# Side-chain changes in a nanobody directed at a bacterial trypsin-like serine protease

The target was a bacterial protein annotated as a trypsin-like serine protease; the sequence used may represent a single domain.

Target sequence: METMKIKVTKAEWDLRAKTKFLRVDGIVMVDSFDDEVIAEQDEDHAVNEKILTINIAINPSGGPKQRQPLPFHFVRMTDGCEPWTHIQAKDRSGTSVNYPITKISYA

Starting nanobody sequence: QVQLQESGGGLVQPGGSLRLSCAASGFTFSESIMYWVRQAPEKGLEWVSTILEDPSDTYYKDSVKGRFTVSRDNAKNTLYLQMNSLKPEDAAQYYCATILYDPRNQKYRGQGTQVTVSS

Computed backbone of the complex, before any changes:
């Protein structure tokens, strides 16, 4: 039985507007459909200047327990010149995944 | 506005098959994660299956693995659930659902379609 805990599906740095955004989407395995999933940057983690670290937190709802994926979503404003090439998404158990950032600009 | 409409339910014998459809509108279907959930009488809402934007990325409740197949047709904005080897415990109202990414992370589902399994 394969145990996926976190999967990143998108990491895009949108440079097309005056205000520039980094957007990260994915899924995390939770115990209940009603659980709350929160994605926040870990600004205290200094592994590598090229890696933006995102903590995925799950607030249990107390609902019926059935292992299932729920989405997570992270967005932040940026200057557009930060050195990031990858994000790292991690949970409290120490599970982490790295994912490359795709820059999006006008052609 | 978000609209989800399920169809394809019915009465079937144990071991039979049904194919559910969910017609979607009011959001960008091809970029949305889609879910099948179900509810049996006197039970809470139960997750059945998830399909990501990439149709090859699918997830199933353990009890339906190998029997159910979720799929999507992004050109028709339609989600499907192929249910084979149906069991009495699969009888339920089946809903398609999505969670749209906005400040509220709103959950949407349709009115559902009834699946009845009887010998």
């Amino acid at each position: 039985m394969e145990t996926m805990k976190i999967k990143v599906t998108k990491a895009e740095w949108d440079l097309r507007a005056k205000t520039k955004f980094l957007r990260v989407d994915g899924i995390v395995m939770v115990d209940s459909f009603d659980d709350e999933v929160i994605a926040e940057q870990d600004e205290d983690h200094a592994v590598n200047e090229k890696i933006l670290t995102i903590n995925i937190a799950i607030n249990p709802s107390g609902g019926p327990k059935q292992r299932q994926p729920l989405p997570f979503h992270f967005v932040r404003m940026t200057d557009g010149c930060e050195p990031w090439t990858h994000i790292q998404a991690k949970d409290r158990s120490g599970t982490s995944v790295n994912y490359p950032i795709t820059k999006i600009s006008y052609a | 506005q978000v609209q989800l409409q399920e169809s394809g339910g019915g009465l079937v014998q144990p071991g039979g098959s049904l194919r559910l459809s969910c017609a979607a509108s009011g959001f960008t279907f091809s970029e949305s994660i889609m879910y099948w959930v179900r509810q049996a009488p006197e039970k809470g809402l139960e997750w059945v299956s998830t399909i990501l934007e990439d149709p090859s990325d699918t997830y199933y409740k353990d009890s339906v693995k190998g029997r159910f197949t979720v799929s999507r047709d992004n050109a028709k904005n339609t989600l499907y659930l192929q249910m084979n080897s149906l069991k009495p415990e699969d009888a339920a109202q089946y809903y398609c659902a999505t969670i749209l990414y906005d400040p509220r992370n709103q959950k949407y589902r349709g009115q559902g379609t009834q699946v009845t399994v009887s010998s």

The site spanned several strands and neighbouring loops, where the target's nonpolar Ile27, Phe33, Pro69 and Pro71 lay alongside its polar Lys7, Thr9 and His73. Residues are numbered sequentially along each chain, without an antibody convention. All structures and binding effects were computed, not measured, and may be mistaken.

## 1. Y59I, Y101D and K107Y

Binding was examined for the Y59I, Y101D and K107Y variant, and the prediction was a loss relative to the starting design. Binder Tyr59 in CDR2 had rested against target Met4, Ile27 and Pro69. In CDR3, Tyr101 had covered target Pro71 and His73, and Lys107 had hydrogen-bonded to the backbone of target Phe33. The variant could not be placed reliably, and no single change could be blamed.

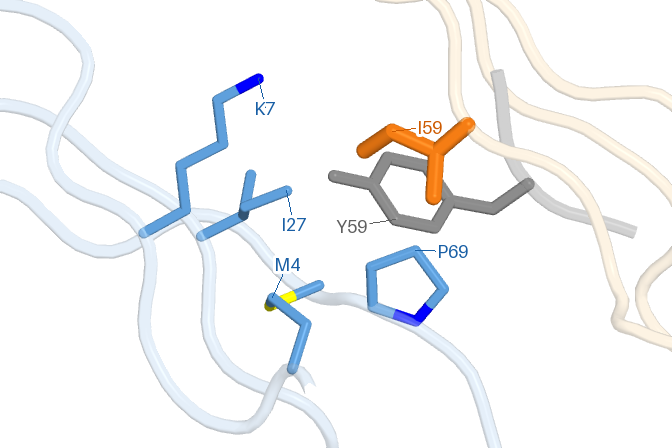
Y59I near target Met4, Ile27 and Pro69, with the old side chain gray, the new one orange and target residues blue. Throughout, dashed lines are the polar contacts of just the one model drawn; the text counts only contacts that most of the models share.

## 2. T50W, Y101S and K107Y

The complex bearing T50W, Y101S and K107Y was predicted to be looser than the starting one, and its geometry was uncertain. Binder Thr50 in CDR2 had touched target Pro69, where tryptophan may have been too bulky. The other changes removed the Tyr101 ring and the hydrogen-bonding amine of Lys107.

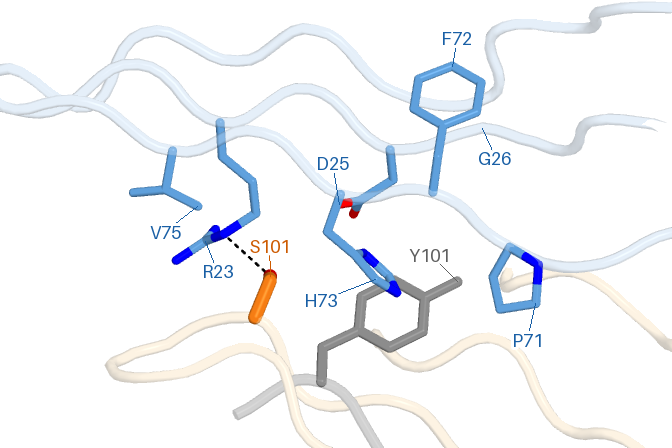
Y101S near target Pro71 and His73.

## 3. Y35D, E53I and K107E

Y35D, E53I and K107E were tried together, and modelled binding dropped. Binder Tyr35 in CDR1 had lain against target Pro71, while Glu53 in CDR2 only grazed target Thr9. No dependable arrangement emerged. A carboxylate would plausibly suit the proline poorly, and glutamate could not replace Lys107 as a hydrogen-bond donor.

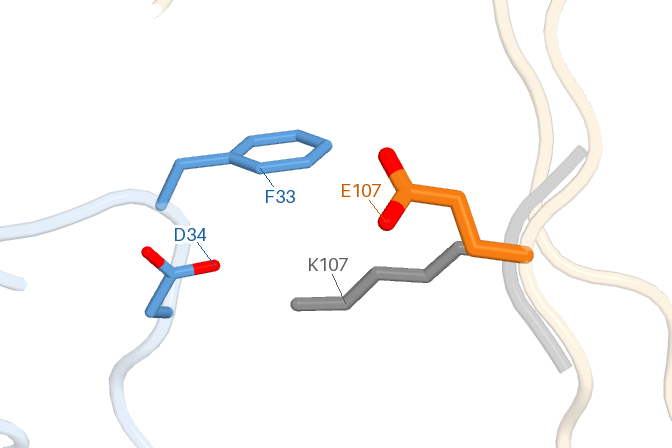
K107E near target Phe33 and Asp34, with the variant laid onto the earlier design's pose.

## 4. L52D

L52D made for a worse predicted binder, leaving the starting design as the current lead. Binder Leu52 in CDR2 had met target Ile27, whereas the variant found no clear placement. Replacing a hydrophobic partner with a charge that is costly to bury probably explained the loss.

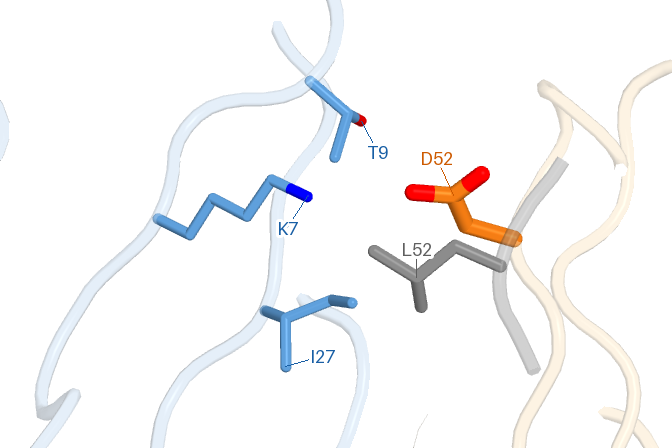
L52D near target Lys7, Thr9 and Ile27.

## 5. E31D

For E31D, the computed result was a gain in binding, and the change was carried forward. Neither acid at this CDR1 position made a lasting contact with the target. Binder Tyr35 newly reached target Leu70, but the contacts offered no direct explanation.

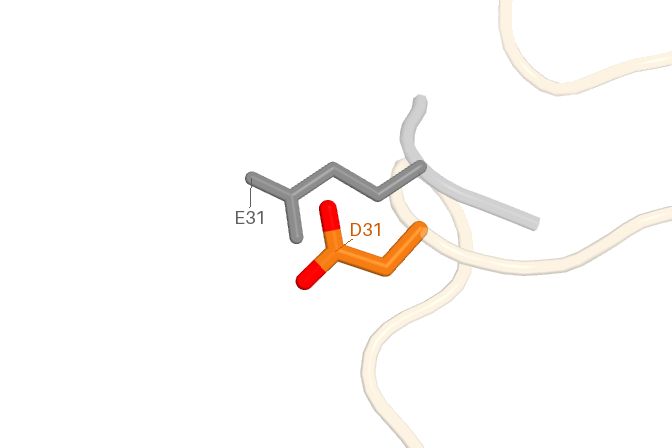
E31D, with no target residue close enough to be drawn.

## 6. I33P

The complex bearing I33P was predicted to be about as tight as that of the current lead, and the change was not kept. Binder Ile33 in CDR1 had skimmed target Gly26, Ile27 and Pro71; proline settled against Pro71. Binder Leu45 gained target Phe33, and binder Tyr101 exchanged target Val75 for Asp25, apparently to no net effect.

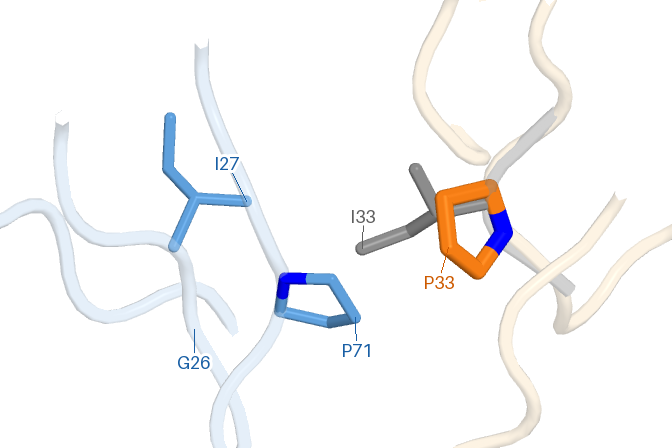
I33P near target Gly26, Ile27 and Pro71.

## 7. Y59A

When Y59A was tried, modelled binding fell. The binder's tyrosine had spanned target Ile27 and Pro69, and without it the docking was uncertain. A methyl group was presumably too small to cover that surface.

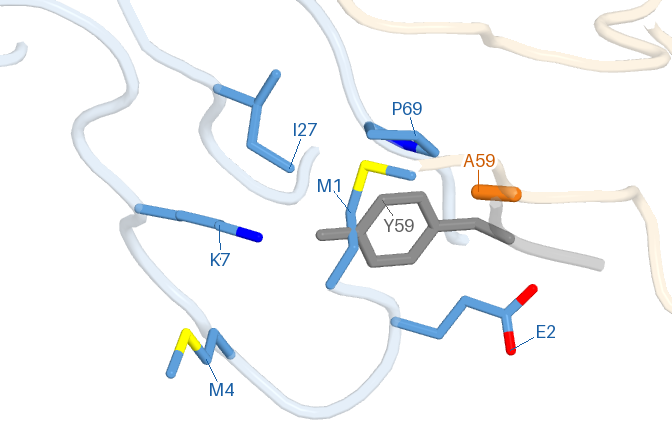
Y59A near target Met4, Ile27 and Pro69.

## 8. E53Q and T58F

E53Q and T58F, both in CDR2, made for a far better predicted binder, which became the current lead. Binder Gln53 hydrogen-bonded to target Thr9, which glutamate had only brushed; an amide can donate such bonds as well as accept them. Binder Ile33 closed onto target Gly26 and Ile27, and binder Leu45 onto Phe33, while binder Tyr35 left Leu70. Position 58 had no persistent contact before or after, but its contribution could not be separated.

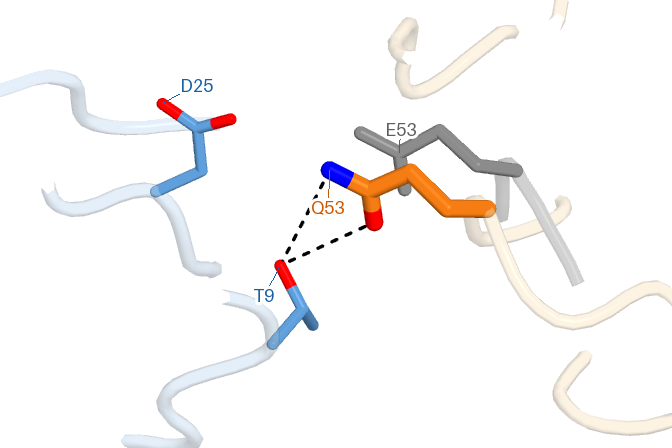
E53Q near target Thr9 and Asp25.

## 9. K107F

Binding of the K107F variant showed a large predicted loss relative to the current lead. The new ring lay against target Phe33 but gave up the hydrogen bond to its backbone. Binder Ile33 also lost target Gly26 and Ile27, and binder Ile99 lost its backbone hydrogen bond to target His73, suggesting a wider disturbance.

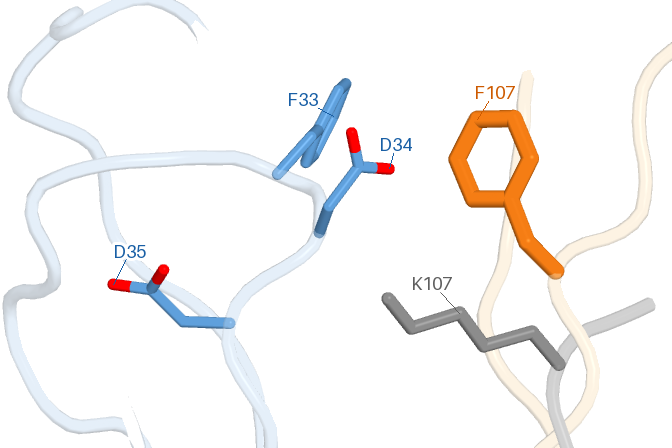
K107F near target Phe33, Asp34 and Asp35.

## 10. I99F

The complex bearing I99F in CDR3 was expected to be looser than that of the current lead. Isoleucine had contacted target Pro71 and His73; phenylalanine contacted Phe33, Leu70 and Pro71, keeping the backbone bond to His73. Binder Ile33 lost target Pro71 and binder Tyr35 lost Phe33, so the larger ring may have displaced its neighbours.

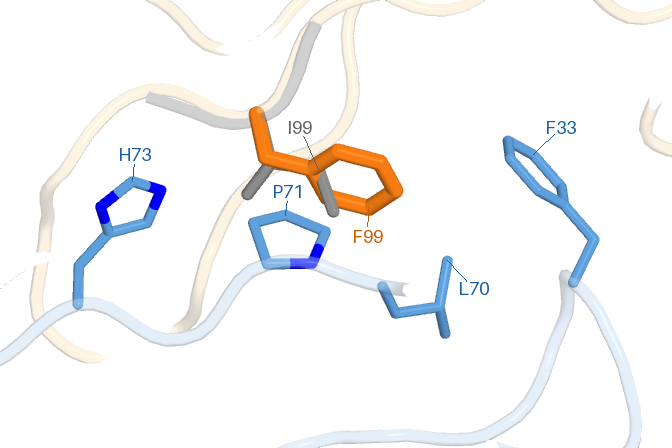
I99F near target Phe33, Leu70, Pro71 and His73.

## 11. Y35F, A97L and I99F

With Y35F, A97L and I99F, modelled binding rose, and all three entered the current lead. In CDR3, binder Leu97 reached target Phe33, whereas alanine had made no stable contact. Binder Phe35 and Phe99 both centred on target Pro71, with position 35 giving up Phe33 and position 99 giving up His73. Other contacts lapsed too, including the binder's Lys107 hydrogen bond. Since I99F alone had been unfavourable, the accompanying changes probably made room for it or outweighed its cost.

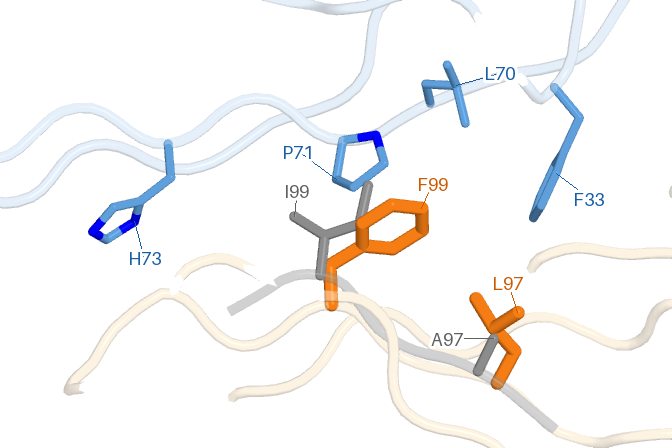
I99F and A97L near target Phe33, Leu70, Pro71 and His73.

## 12. T50S, D57E and Y101F

T50S, D57E and Y101F made for a far worse predicted binder. Lacking threonine's methyl group, binder Ser50 scarcely reached target Pro69. Glu57 in CDR2 preserved aspartate's salt bridge to target Lys7, while the ring at 101 moved from target His73 to Arg23 and Val75. New hydrogen bonds from binder Asn105 to the target backbone evidently did not compensate.

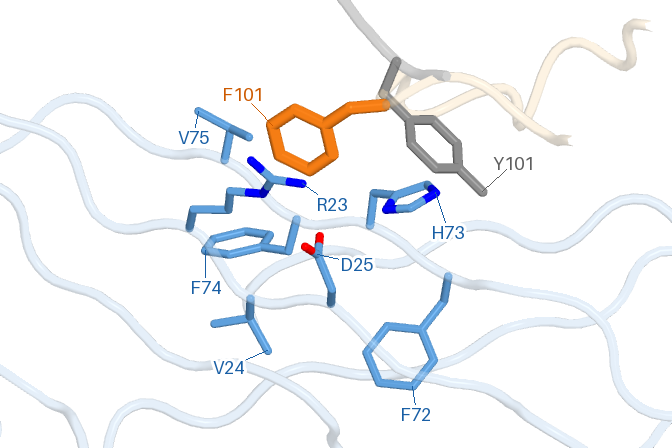
Y101F near target Arg23, His73 and Val75.

## 13. I33P and Y101F

For I33P with Y101F, the computed result was a loss in binding. Binder Phe101 retained target His73 and added Asp25, but Pro33 abandoned target Gly26 and Ile27, and binder Leu52 lost target Lys7. Proline had been neutral in design 6 and may have cost more once Ile33 was engaged, although the missing hydroxyl at 101 could also have mattered.

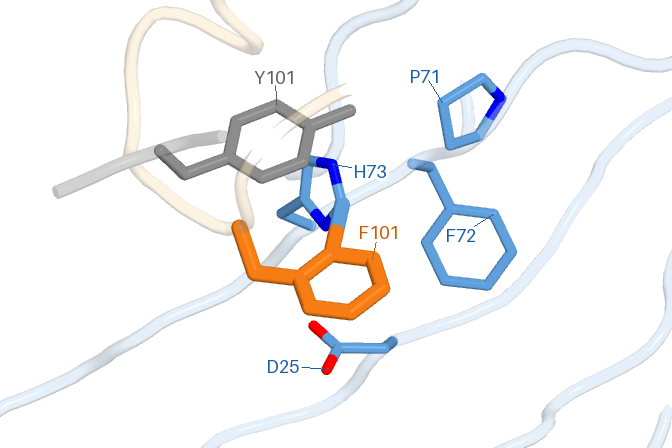
Y101F near target Asp25 and His73.

## 14. Y59E

The complex bearing Y59E was predicted to be looser than that of the current lead. Binder Tyr59 had covered target Met4 and Ile27, whereas glutamate held no contact. As with alanine, the result suggested that this nonpolar patch favoured a large, uncharged partner.

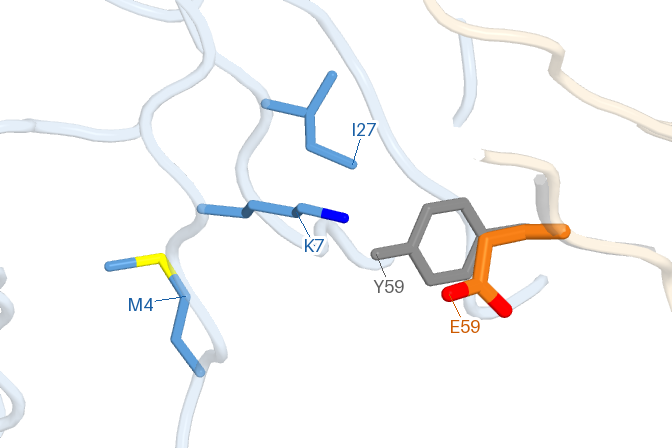
Y59E near target Met4, Lys7 and Ile27.

## 15. I33T, F35M and D57E

I33T, F35M and D57E were tried, and modelled binding fell sharply. Binder Thr33 lost target Gly26 and only grazed Ile27, and the side chain at 35 shifted from target Pro71 to Phe33. Binder Glu57 still paired with target Lys7, and binder Lys107 gained a salt bridge to target Asp34. Poorer nonpolar packing was a plausible cause, though D57E could not be excluded.

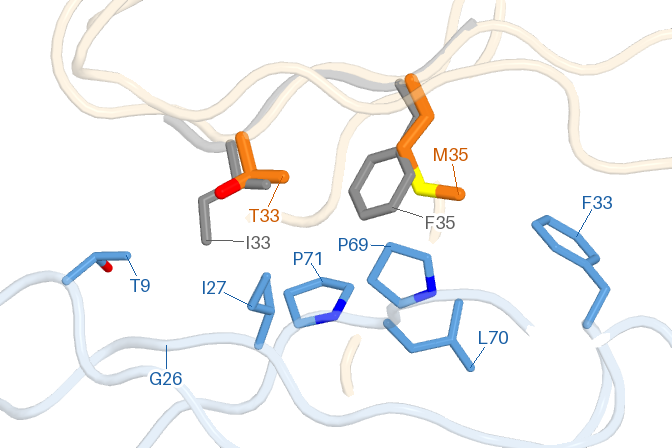
F35M and I33T near target Gly26, Ile27, Phe33 and Pro71.

## 16. F35Y, L52M and L97V

F35Y, L52M and L97V made for a much weaker predicted binder. Binder Tyr35 and Val97 kept target Pro71 and Phe33, respectively. Binder Met52 held target Ile27 but lost leucine's contacts with Lys7 and Thr9, and binder Ile33 left Ile27. Added hydrogen bonds from binder Tyr59 and Lys107 did not rescue the design. As in design 10, Tyr35 and Phe99 may have been poorly matched.

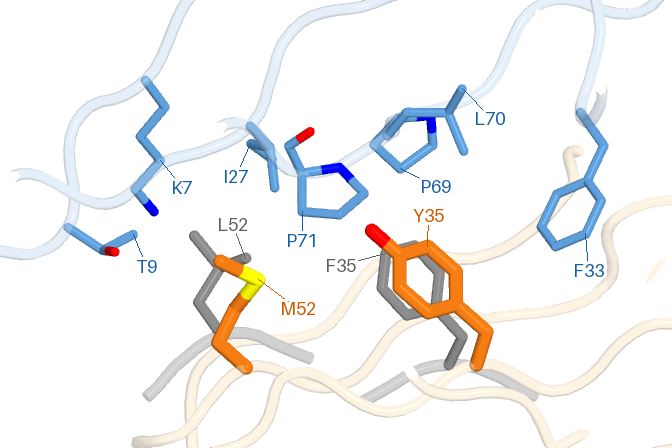
F35Y and L52M near target Lys7, Thr9, Ile27 and Pro71.

## Overall best design

Design 11, carrying E31D, Y35F, E53Q, T58F, A97L and I99F, ranked best. It was predicted to bind far better than the starting nanobody, through a confidently modelled interface.

Final sequence: QVQLQESGGGLVQPGGSLRLSCAASGFTFSDSIMFWVRQAPEKGLEWVSTILQDPSDFYYKDSVKGRFTVSRDNAKNTLYLQMNSLKPEDAAQYYCLTFLYDPRNQKYRGQGTQVTVSS

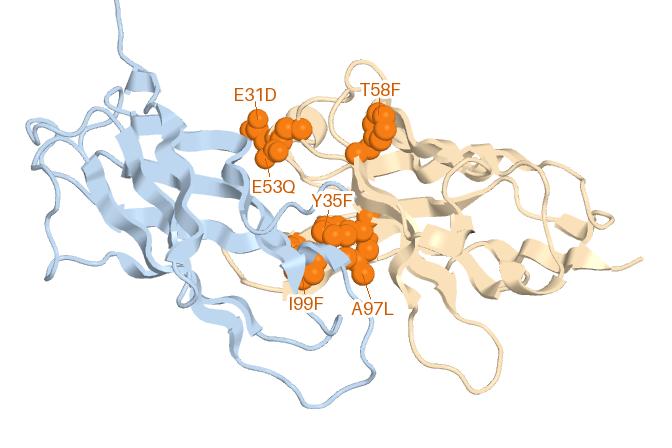
The final complex, with the target pale blue, the binder pale orange and side chains that differ from the start as orange spheres.

## What the predictions favoured

The predictions favoured a broad nonpolar face on the binder: Phe35 and Phe99 against target Pro71, Leu97 with framework Val37 and Leu45 against target Phe33, and Ile33, Leu52 and Tyr59 around target Ile27. Binder Trp47 and Thr50 covered target Pro69, and binder Tyr101 met target His73. Polar contacts completed the face, with an amide at 53 for target Thr9, aspartate at 57 for target Lys7, and framework backbone bonds to target Gln66.

Individually disfavoured were acids at binder positions 52 and 59, alanine at 59, phenylalanine at 107, and Phe99 without its accompanying changes. Every replacement of Tyr101 or Asp57 also fared worse, though none was tested alone. Overall, keeping the nonpolar side chains fitted together appeared to matter more than adding an isolated hydrogen bond or salt bridge.